# Nanobody design against a Kre9/Knh1-like protein

The target is the yeast cell wall synthesis Kre9/Knh1-like N-terminal domain-containing protein from *Postia placenta*.

Target sequence: MLATATLVTPLVSASGMTVNLTTPTVWMRGTNVNETWSSGVGPYNSGLFSLLLVNTNDTEVTQYTLATNVPAYYDIIHFTVPTDVPVSSNYTLQAVNLTNYEDIYDQSGTFSID

Starting nanobody, numbered sequentially along the chain: QVQLQESGGGLVQAGDSLRLSCTTSGSISNIVLTGWFRQAPGEEREFGASITRGGYTYYADSVKGRFTISRDNAKNTVYLQMNSLKAEDTAVYYCAAEDVYPGDEPKPYAYWGQGTQVTVSS

This is the structural model for those sequences.
């Protein structure tokens, strides 16, 4: 069962933090990219999340950590697309709790990495 | 790689208004927070106001209600509108910015302008 802040039942951890991730179009491995979101918050003590890259195929879900300790109020982050991830069109991004990656604040739509 | 330039300071009378400007250049697409700080002679630098990339504003209690921070993205400029100025508002006012900086140690307000003097006489 996939769990997202927008697709899950009330029993999955509800986000105490609003992060509306932009869905990328296409990323190229080894290139610098920006990810944006809208949070509607200022710089507060509880506004950090980790950004995960998630690849789902028929039988497994693989997670890669892109960044941690990301302030939600930034509304943007940049990084280099990992080179050790497979080419796929089944990627999503997740914004998750720093100490519990099953507590998903938001998930993007599906996109490709080449 | 971000440069900040303040302008708009000067000598004014108590009760007057001034508008400070902070123009940014360089790698400005990565700026996530811009703030105004001030430092009176013999005192530590004091937070005044800030505005996030998303437009959220925050004010120190000492200036709340009298100062307004705003941003014009087309001009890459953050403003501090200072109304009802008092002698205790006399200080050098600094613009500062925080950029997005993933994967390294935190660098809050890594970029600072040179400062602009505001003097309020009674």
């Amino acid at each position: 069962m996939l769990a997202t802040a927008t697709l899950v039942t009330p029993l999955v951890s509800a986000s105490g933090m609003t992060v509306n991730l932009t869905t990328p179009t296409v990323w190229m491995r080894g290139t610098n990219v920006n990810e944006t979101w809208s949070s509607g918050v200022g710089p507060y003590n509880s506004g950090l999340f980790s950004l995960l890259l998630v690849n789902t195929n028929d039988t497994e879900v693989t997670q890669y950590t892109l960044a941690t300790n990301v302030p939600a109020y930034y509304d943007i982050i940049h990084f280099t697309v990992p080179t050790d991830v497979p080419v796929s069109s089944n990627y999503t991004l997740q914004a998750v709790n720093l100490t519990n990656y099953e507590d998903i604040y938001d998930q993007s739509g599906t996109f490709s990495i080449d | 790689q971000v440069q900040l330039q303040e302008s708009g300071g000067g000598l004014v009378q108590a009760g007057d208004s001034l508008r400070l400007s902070c123009t940014t250049s360089g790698s400005i697409s990565n700026i996530v927070l811009t703030g105004w700080f001030r430092q009176a002679p013999g005192e530590e630098r004091e937070f005044g106001a800030s505005i996030t990339r998303g437009g959220y504003t925050y004010y120190a209690d000492s200036v709340k209600g009298r100062f307004t921070i705003s941003r014009d993205n087309a001009k890459n400029t953050v403003y501090l509108q200072m109304n009802s100025l008092k002698a205790e508002d006399t200080a050098v006012y600094y613009c500062a910015a925080e950029d997005v900086y993933p994967g390294d140690e935190p660098k809050p307000y890594a970029y600072w302008g040179q400062g602009t003097q505001v003097t309020v006489s009674s």

All structures and changes in binding described here are computed predictions, not measurements.

## Step 1: Tyr101 to Arg

Replacing Tyr101 with Arg in the binder's CDR3 is predicted to be harmless. Neither side chain makes steady contact with the target. The neighbouring Val100 and Pro102 lose their packing against target His78, apparently at little cost. With nothing gained, the starting design remains the parent sequence.

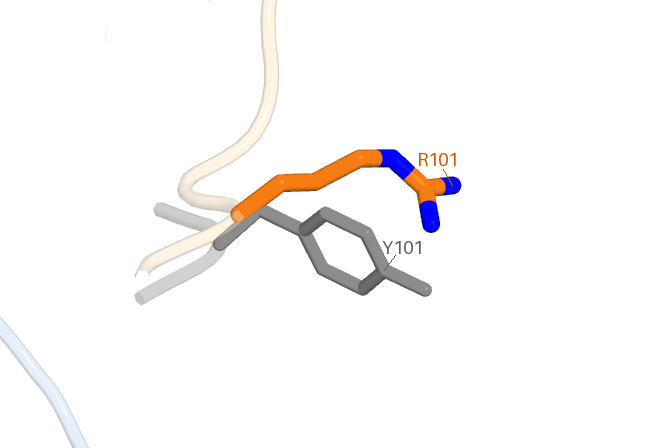
Tyr101 to Arg, with the old side chain gray and the new one orange; target residues, blue in these close-ups, are too distant to appear here. In every panel, a dashed line is a polar contact in that particular model; some don't hold up in repeat predictions, and the text doesn't count them.

## Step 2: Tyr56 to Trp

With Trp in place of Tyr56 in CDR2, the nanobody is less likely to bind, by the model. The tyrosine rests against Val41 and Gly42 in a target loop. The larger indole may be hard to accommodate, but the variant has no reliable docked structure in which to check this. Tyr56 stays.

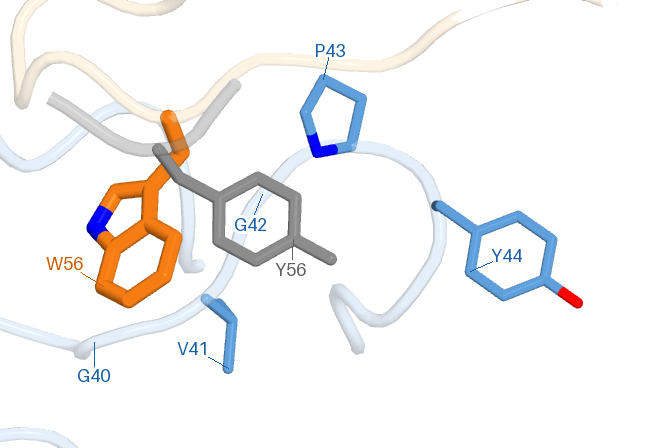
Tyr56 to Trp, with target residues Gly40 through Tyr44.

## Step 3: Asn30 to Asp

Changing Asn30 to Asp in CDR1 is predicted to be helpful. Asn only grazes His78 on a target strand, whereas Asp forms a hydrogen bond with it. A carboxylate is a good acceptor for an imidazole NH, which plausibly outweighs the packing lost between Thr52 and target Tyr73 and between Pro102 and target His78. Asp30 enters the parent sequence.

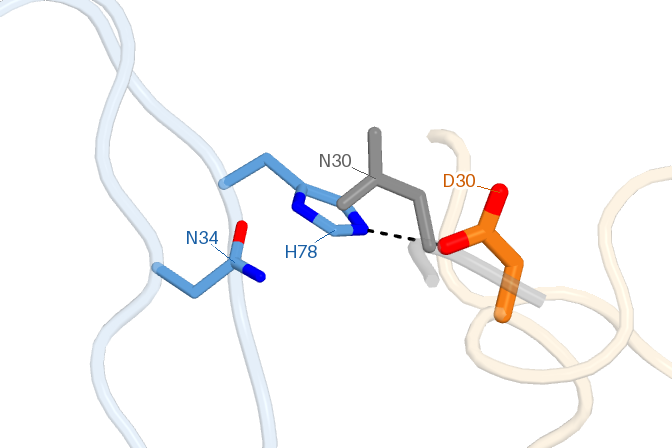
Asn30 to Asp, with target Asn34 and His78.

## Step 4: Asp99 to Tyr

The variant with Tyr for Asp99 in CDR3 scores above the parent sequence. Asp lightly brushes target Tyr74, and the new ring has no steady contact at all. Elsewhere, Pro102 regains target His78 and Pro106 settles against target Tyr74, while Leu33 leaves target Tyr73. The benefit may therefore be indirect, through the shape of CDR3. Tyr99 is carried forward.

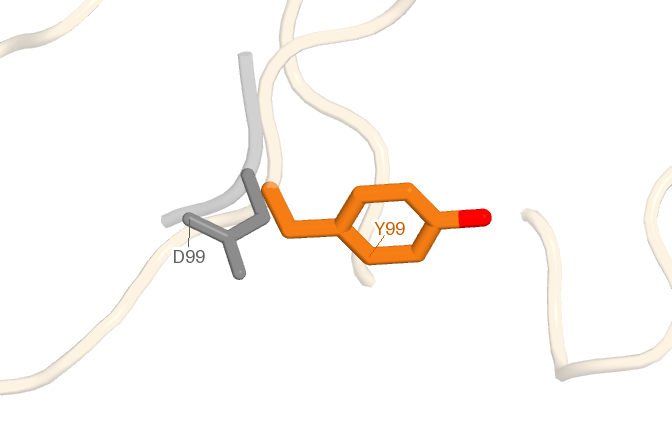
Asp99 to Tyr, with no target residue near enough to draw.

## Step 5: Leu33 to Asn

Replacing Leu33 with Asn in CDR1 is predicted to be very harmful. Leu packs against target Pro43, while Asn makes only glancing contact with that residue and target Tyr73. Binder Glu98 also loses its hydrogen bond and packing with target Tyr74. A polar amide seems a poor substitute for hydrocarbon beside these rings, and Leu33 is retained.

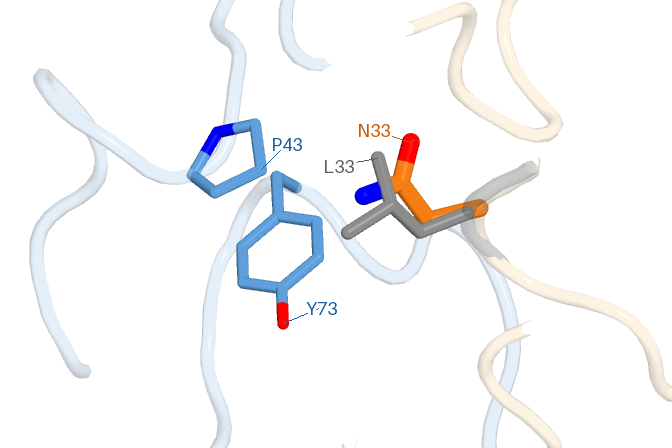
Leu33 to Asn, with target Pro43 and Tyr73.

## Step 6: Lys107 to Gly

Gly in place of Lys107 in CDR3 scores about level with the parent sequence. Neither residue engages the target steadily. Pro102 and Pro106 lose their packing on target His78 and Tyr74, respectively, which suggests that these contacts are dispensable. The replacement is not adopted.

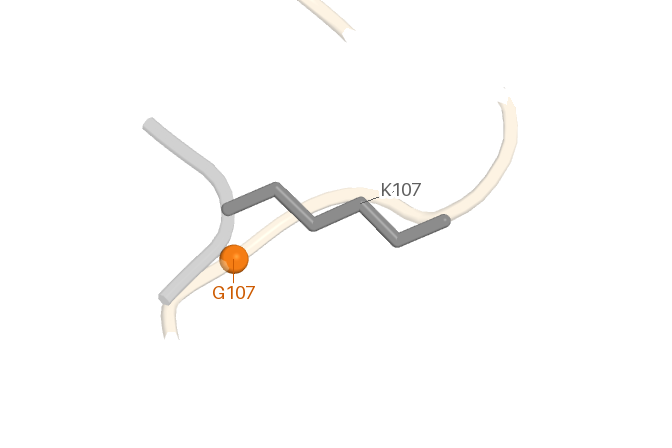
Lys107 to Gly, with no target residue within drawing range.

## Step 7: Arg53 to Val and Pro106 to Arg

Together, Arg53 to Val in CDR2 and Pro106 to Arg in CDR3 make the nanobody much less likely to bind, by the model. In the parent sequence, Arg53 hydrogen bonds to the backbone of target Asp75 and packs against that residue and Ile76, while Pro106 lies on target Tyr74. Val cannot offer a side-chain hydrogen bond, and removing proline may loosen CDR3. The model finds no dependable placement for the variant, and the two effects cannot be separated. Both replacements are dropped.

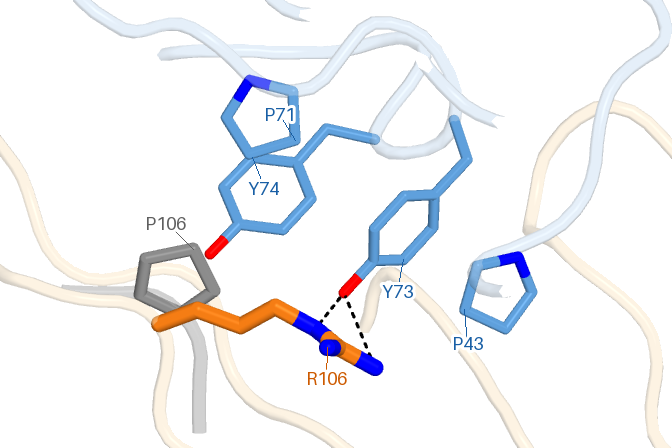
Pro106 to Arg, with target Pro43, Pro71, Tyr73 and Tyr74.

## Step 8: Tyr56 to Trp

Tyr56 to Trp, now made alongside Asp30 and Tyr99, is predicted to be harmless. Here Tyr packs along target Gly40, Val41 and Gly42 and hydrogen bonds to target Asn45. Trp gives up that bond and covers target Val41 through Tyr44, so broader packing may compensate. The contrast with step 2 shows that a replacement's effect can depend on the surrounding sequence. The parent sequence keeps Tyr56.

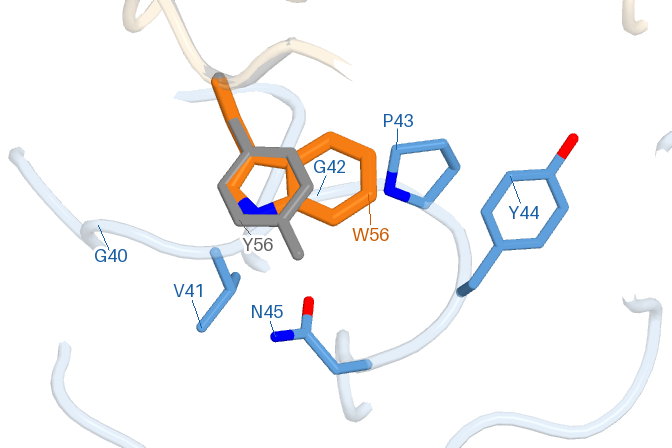
Tyr56 to Trp beside target Gly40 through Asn45, with the old binder superimposed on the new pose.

## Step 9: Arg53 to Gln

On its own, Arg53 to Gln scores far below the parent sequence. No trustworthy complex emerges to compare with the arginine's contacts at target Asp75 and Ile76. Gln can donate hydrogen bonds but is shorter and uncharged, so polarity alone appears insufficient at this position. Arg53 is retained.

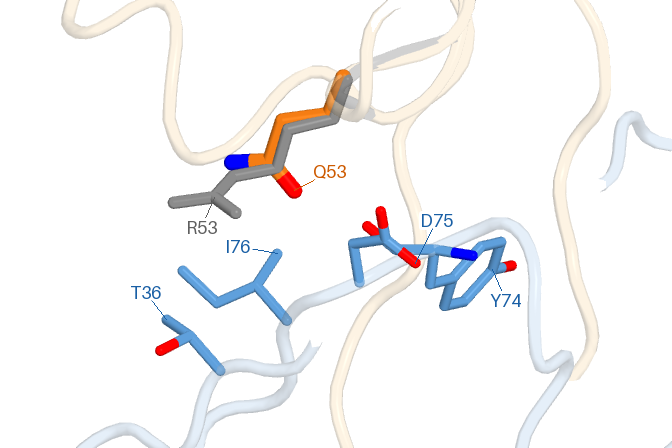
Arg53 to Gln near target Thr36, Tyr74, Asp75 and Ile76, with the variant superimposed on the earlier design's pose.

## Step 10: Asp30 to Leu

Exchanging Asp30 for Leu is predicted to be harmful. Leu packs against target His78 but cannot keep the hydrogen bond, and renewed contact between Leu33 and target Tyr73 does not make up the difference. As in step 3, the histidine seems to favor a charged acceptor at this position. Asp30 stays.

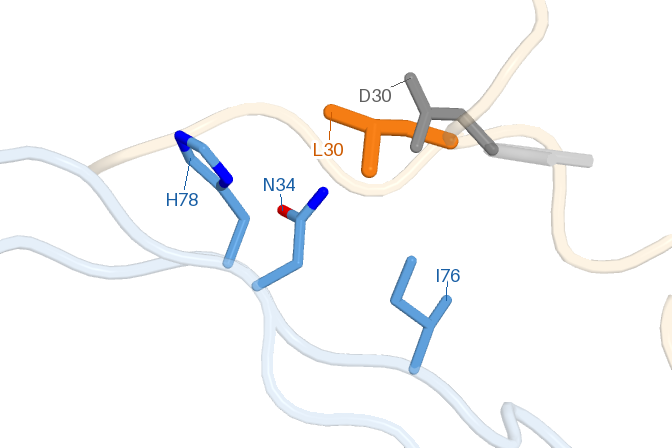
Asp30 to Leu, with target Asn34, Ile76 and His78.

## Step 11: Arg53 to Lys and Lys107 to Thr

The combination of Arg53 to Lys and Lys107 to Thr is far less likely to bind, by the model. Lys53 preserves the positive charge and the packing on target Ile76 but loses the contacts with target Asp75, including the backbone hydrogen bond. Position 107 has no steady contact before or after. Steps 6 and 9 make the loss of arginine the likelier cause, although neither replacement is tested alone. The parent sequence is unchanged.

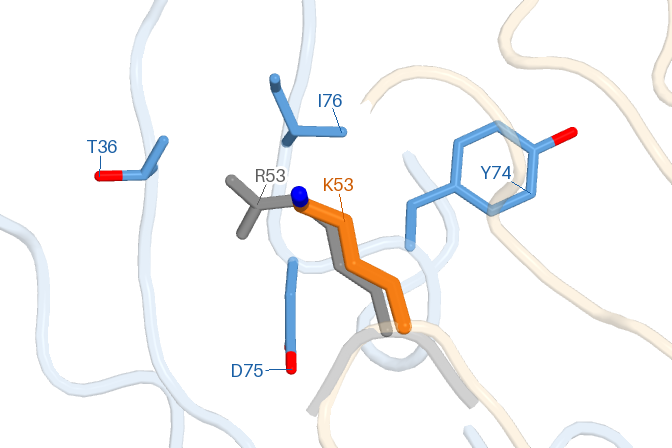
Arg53 to Lys, with target Thr36, Tyr74, Asp75 and Ile76.

## Step 12: Leu33 to Val and Tyr56 to Leu

Pairing Leu33 to Val with Tyr56 to Leu is predicted to be strongly harmful. Val33 packs on target Tyr73 instead of Pro43. Leu56 keeps target Gly40 and Val41 but loses Gly42 and the hydrogen bond to Asn45. Binder Arg53 also loses its bond to the target Asp75 backbone. The two smaller side chains may together disturb how the nanobody sits, and neither is kept.

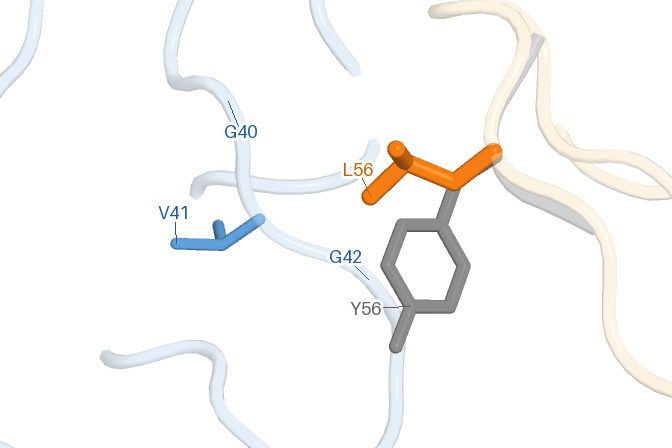
Tyr56 to Leu beside target Gly40, Val41 and Gly42, with the old binder superimposed on the new pose.

## Step 13: Arg53 to Lys and Tyr56 to Asn

A variant carrying both Arg53 to Lys and Tyr56 to Asn scores far below the parent sequence. Its position on the target is too uncertain for contacts to be assigned. It lacks both the guanidinium group that serves target Asp75 and the ring that covers target Gly40 to Gly42, and either loss could contribute. The pair is discarded.

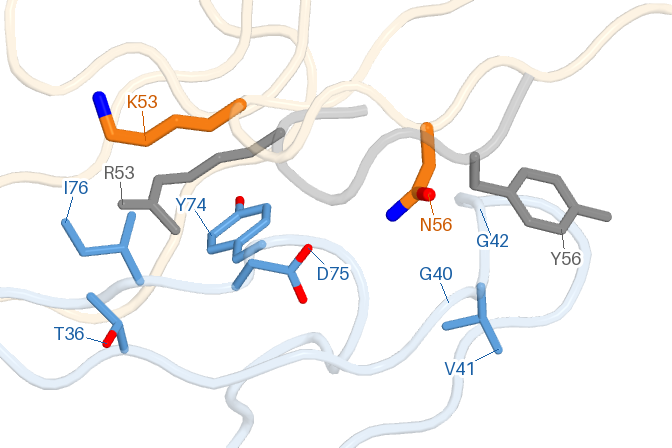
Tyr56 to Asn and Arg53 to Lys, with target Thr36, Gly40 through Gly42 and Tyr74 through Ile76.

## Step 14: Thr52 to His and Val100 to Ile

Thr52 to His in CDR2, combined with Val100 to Ile in CDR3, leaves the nanobody much less likely to bind, by the model. Thr52 skims target Val41, Gly42, Pro43 and Tyr73, and Val100 packs against target Tyr74 and His78. Both replacements add bulk, so crowding is possible, but the variant gives no convincing complex to confirm it. Neither is carried forward.

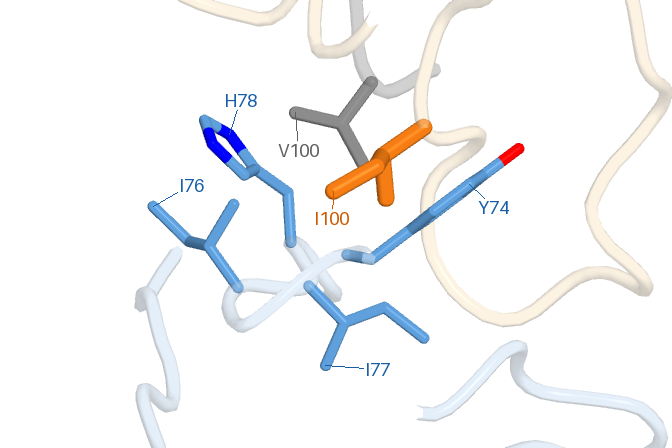
Val100 to Ile, with target Tyr74, Ile76, Ile77 and His78.

## Step 15: Tyr56 to His

His in place of Tyr56 scores below the parent sequence. It packs on target Gly40 and Val41 and forms a hydrogen bond to the Gly40 backbone, but no longer reaches Gly42 or Asn45. The new bond apparently does not repay the smaller ring's reduced coverage of the loop. Tyr56 remains.

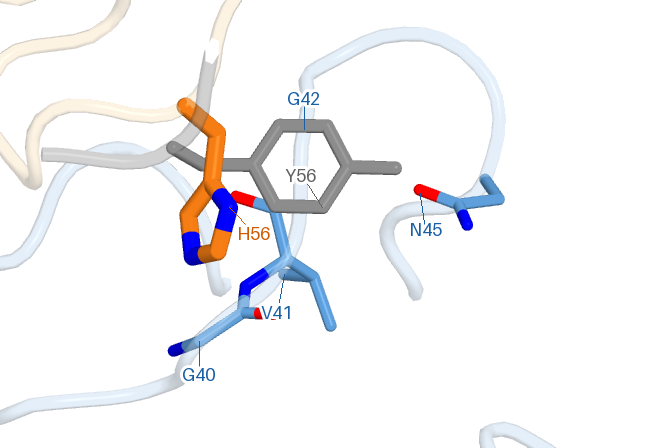
Tyr56 to His, with target Gly40, Val41, Gly42 and Asn45.

## Step 16: Asp104 to Leu and Lys107 to Gly

Making Asp104 to Leu and Lys107 to Gly together in CDR3 is predicted to be helpful. Neither position holds a steady target contact before or after. However, the Val100 backbone gains a hydrogen bond to target His78, Tyr101 packs on the same histidine, and Leu33 returns to target Tyr73, while Pro106 leaves target Tyr74. CDR3 may be settling into a better fit. Gly107 alone is neutral in step 6, so Leu104 probably contributes, either by itself or in concert with the glycine. Both enter the parent sequence.

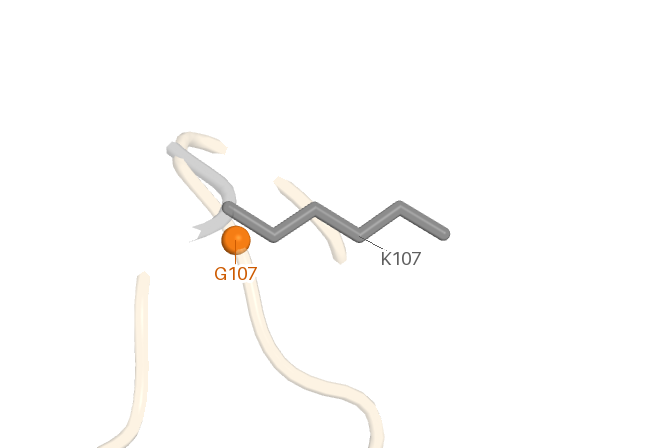
Lys107 to Gly, with the old binder superimposed on the new pose and no target residue close enough to show.

## Step 17: Ser29 to Asn

Replacing Ser29 with Asn in CDR1 is predicted to be harmless. Both small polar residues only graze target Ile76, consistent with a position at the rim of the interface. Ser29 is kept.

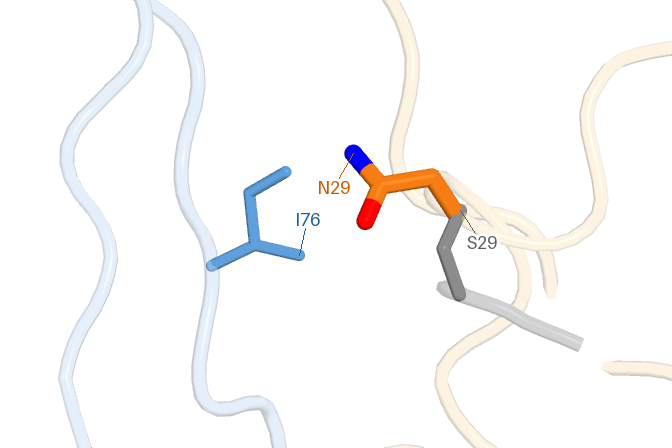
Ser29 to Asn, with target Ile76.

## The resulting design and what the target favors

The best design comes from step 16 and carries Asp30, Tyr99, Leu104 and Gly107. It scores far above the starting nanobody, although its predicted interface is only moderately certain.

Final sequence: QVQLQESGGGLVQAGDSLRLSCTTSGSISDIVLTGWFRQAPGEEREFGASITRGGYTYYADSVKGRFTISRDNAKNTVYLQMNSLKAEDTAVYYCAAEYVYPGLEPGPYAYWGQGTQVTVSS

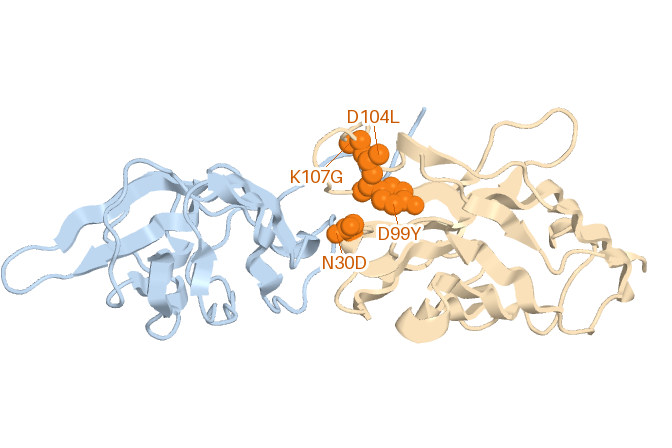
The final complex, with the target pale blue, the binder pale orange and the side chains that differ from the start as orange spheres.

The predictions favor a binder that spans two patches of the target. On the loop from Val41 to Asn45, they favor a large aromatic at binder position 56: Tyr packs and hydrogen bonds there, Trp at best matches it, and His falls short. Binder Tyr58 adds packing on target Tyr44, and the hydrophobic Leu33 bridges target Pro43 and Tyr73.

On the second patch, target Tyr73 to His78, the predictions favor Arg53 for the Asp75 backbone and Asp30 as an acceptor for His78. Binder Glu98 hydrogen bonds to the helical Tyr73 and Tyr74, Val32 and Val100 pack on Tyr74, and residues 100 to 102 gather around His78. CDR3 positions without steady contacts, such as 99 and the pair 104 and 107, are also worth varying, probably because they shape this loop.

The changes to avoid, by the model, are replacing Arg53, putting a polar amide at 33 or a hydrophobic residue such as Leu at 30, shrinking the ring at 56, and enlarging 52 and 100 together.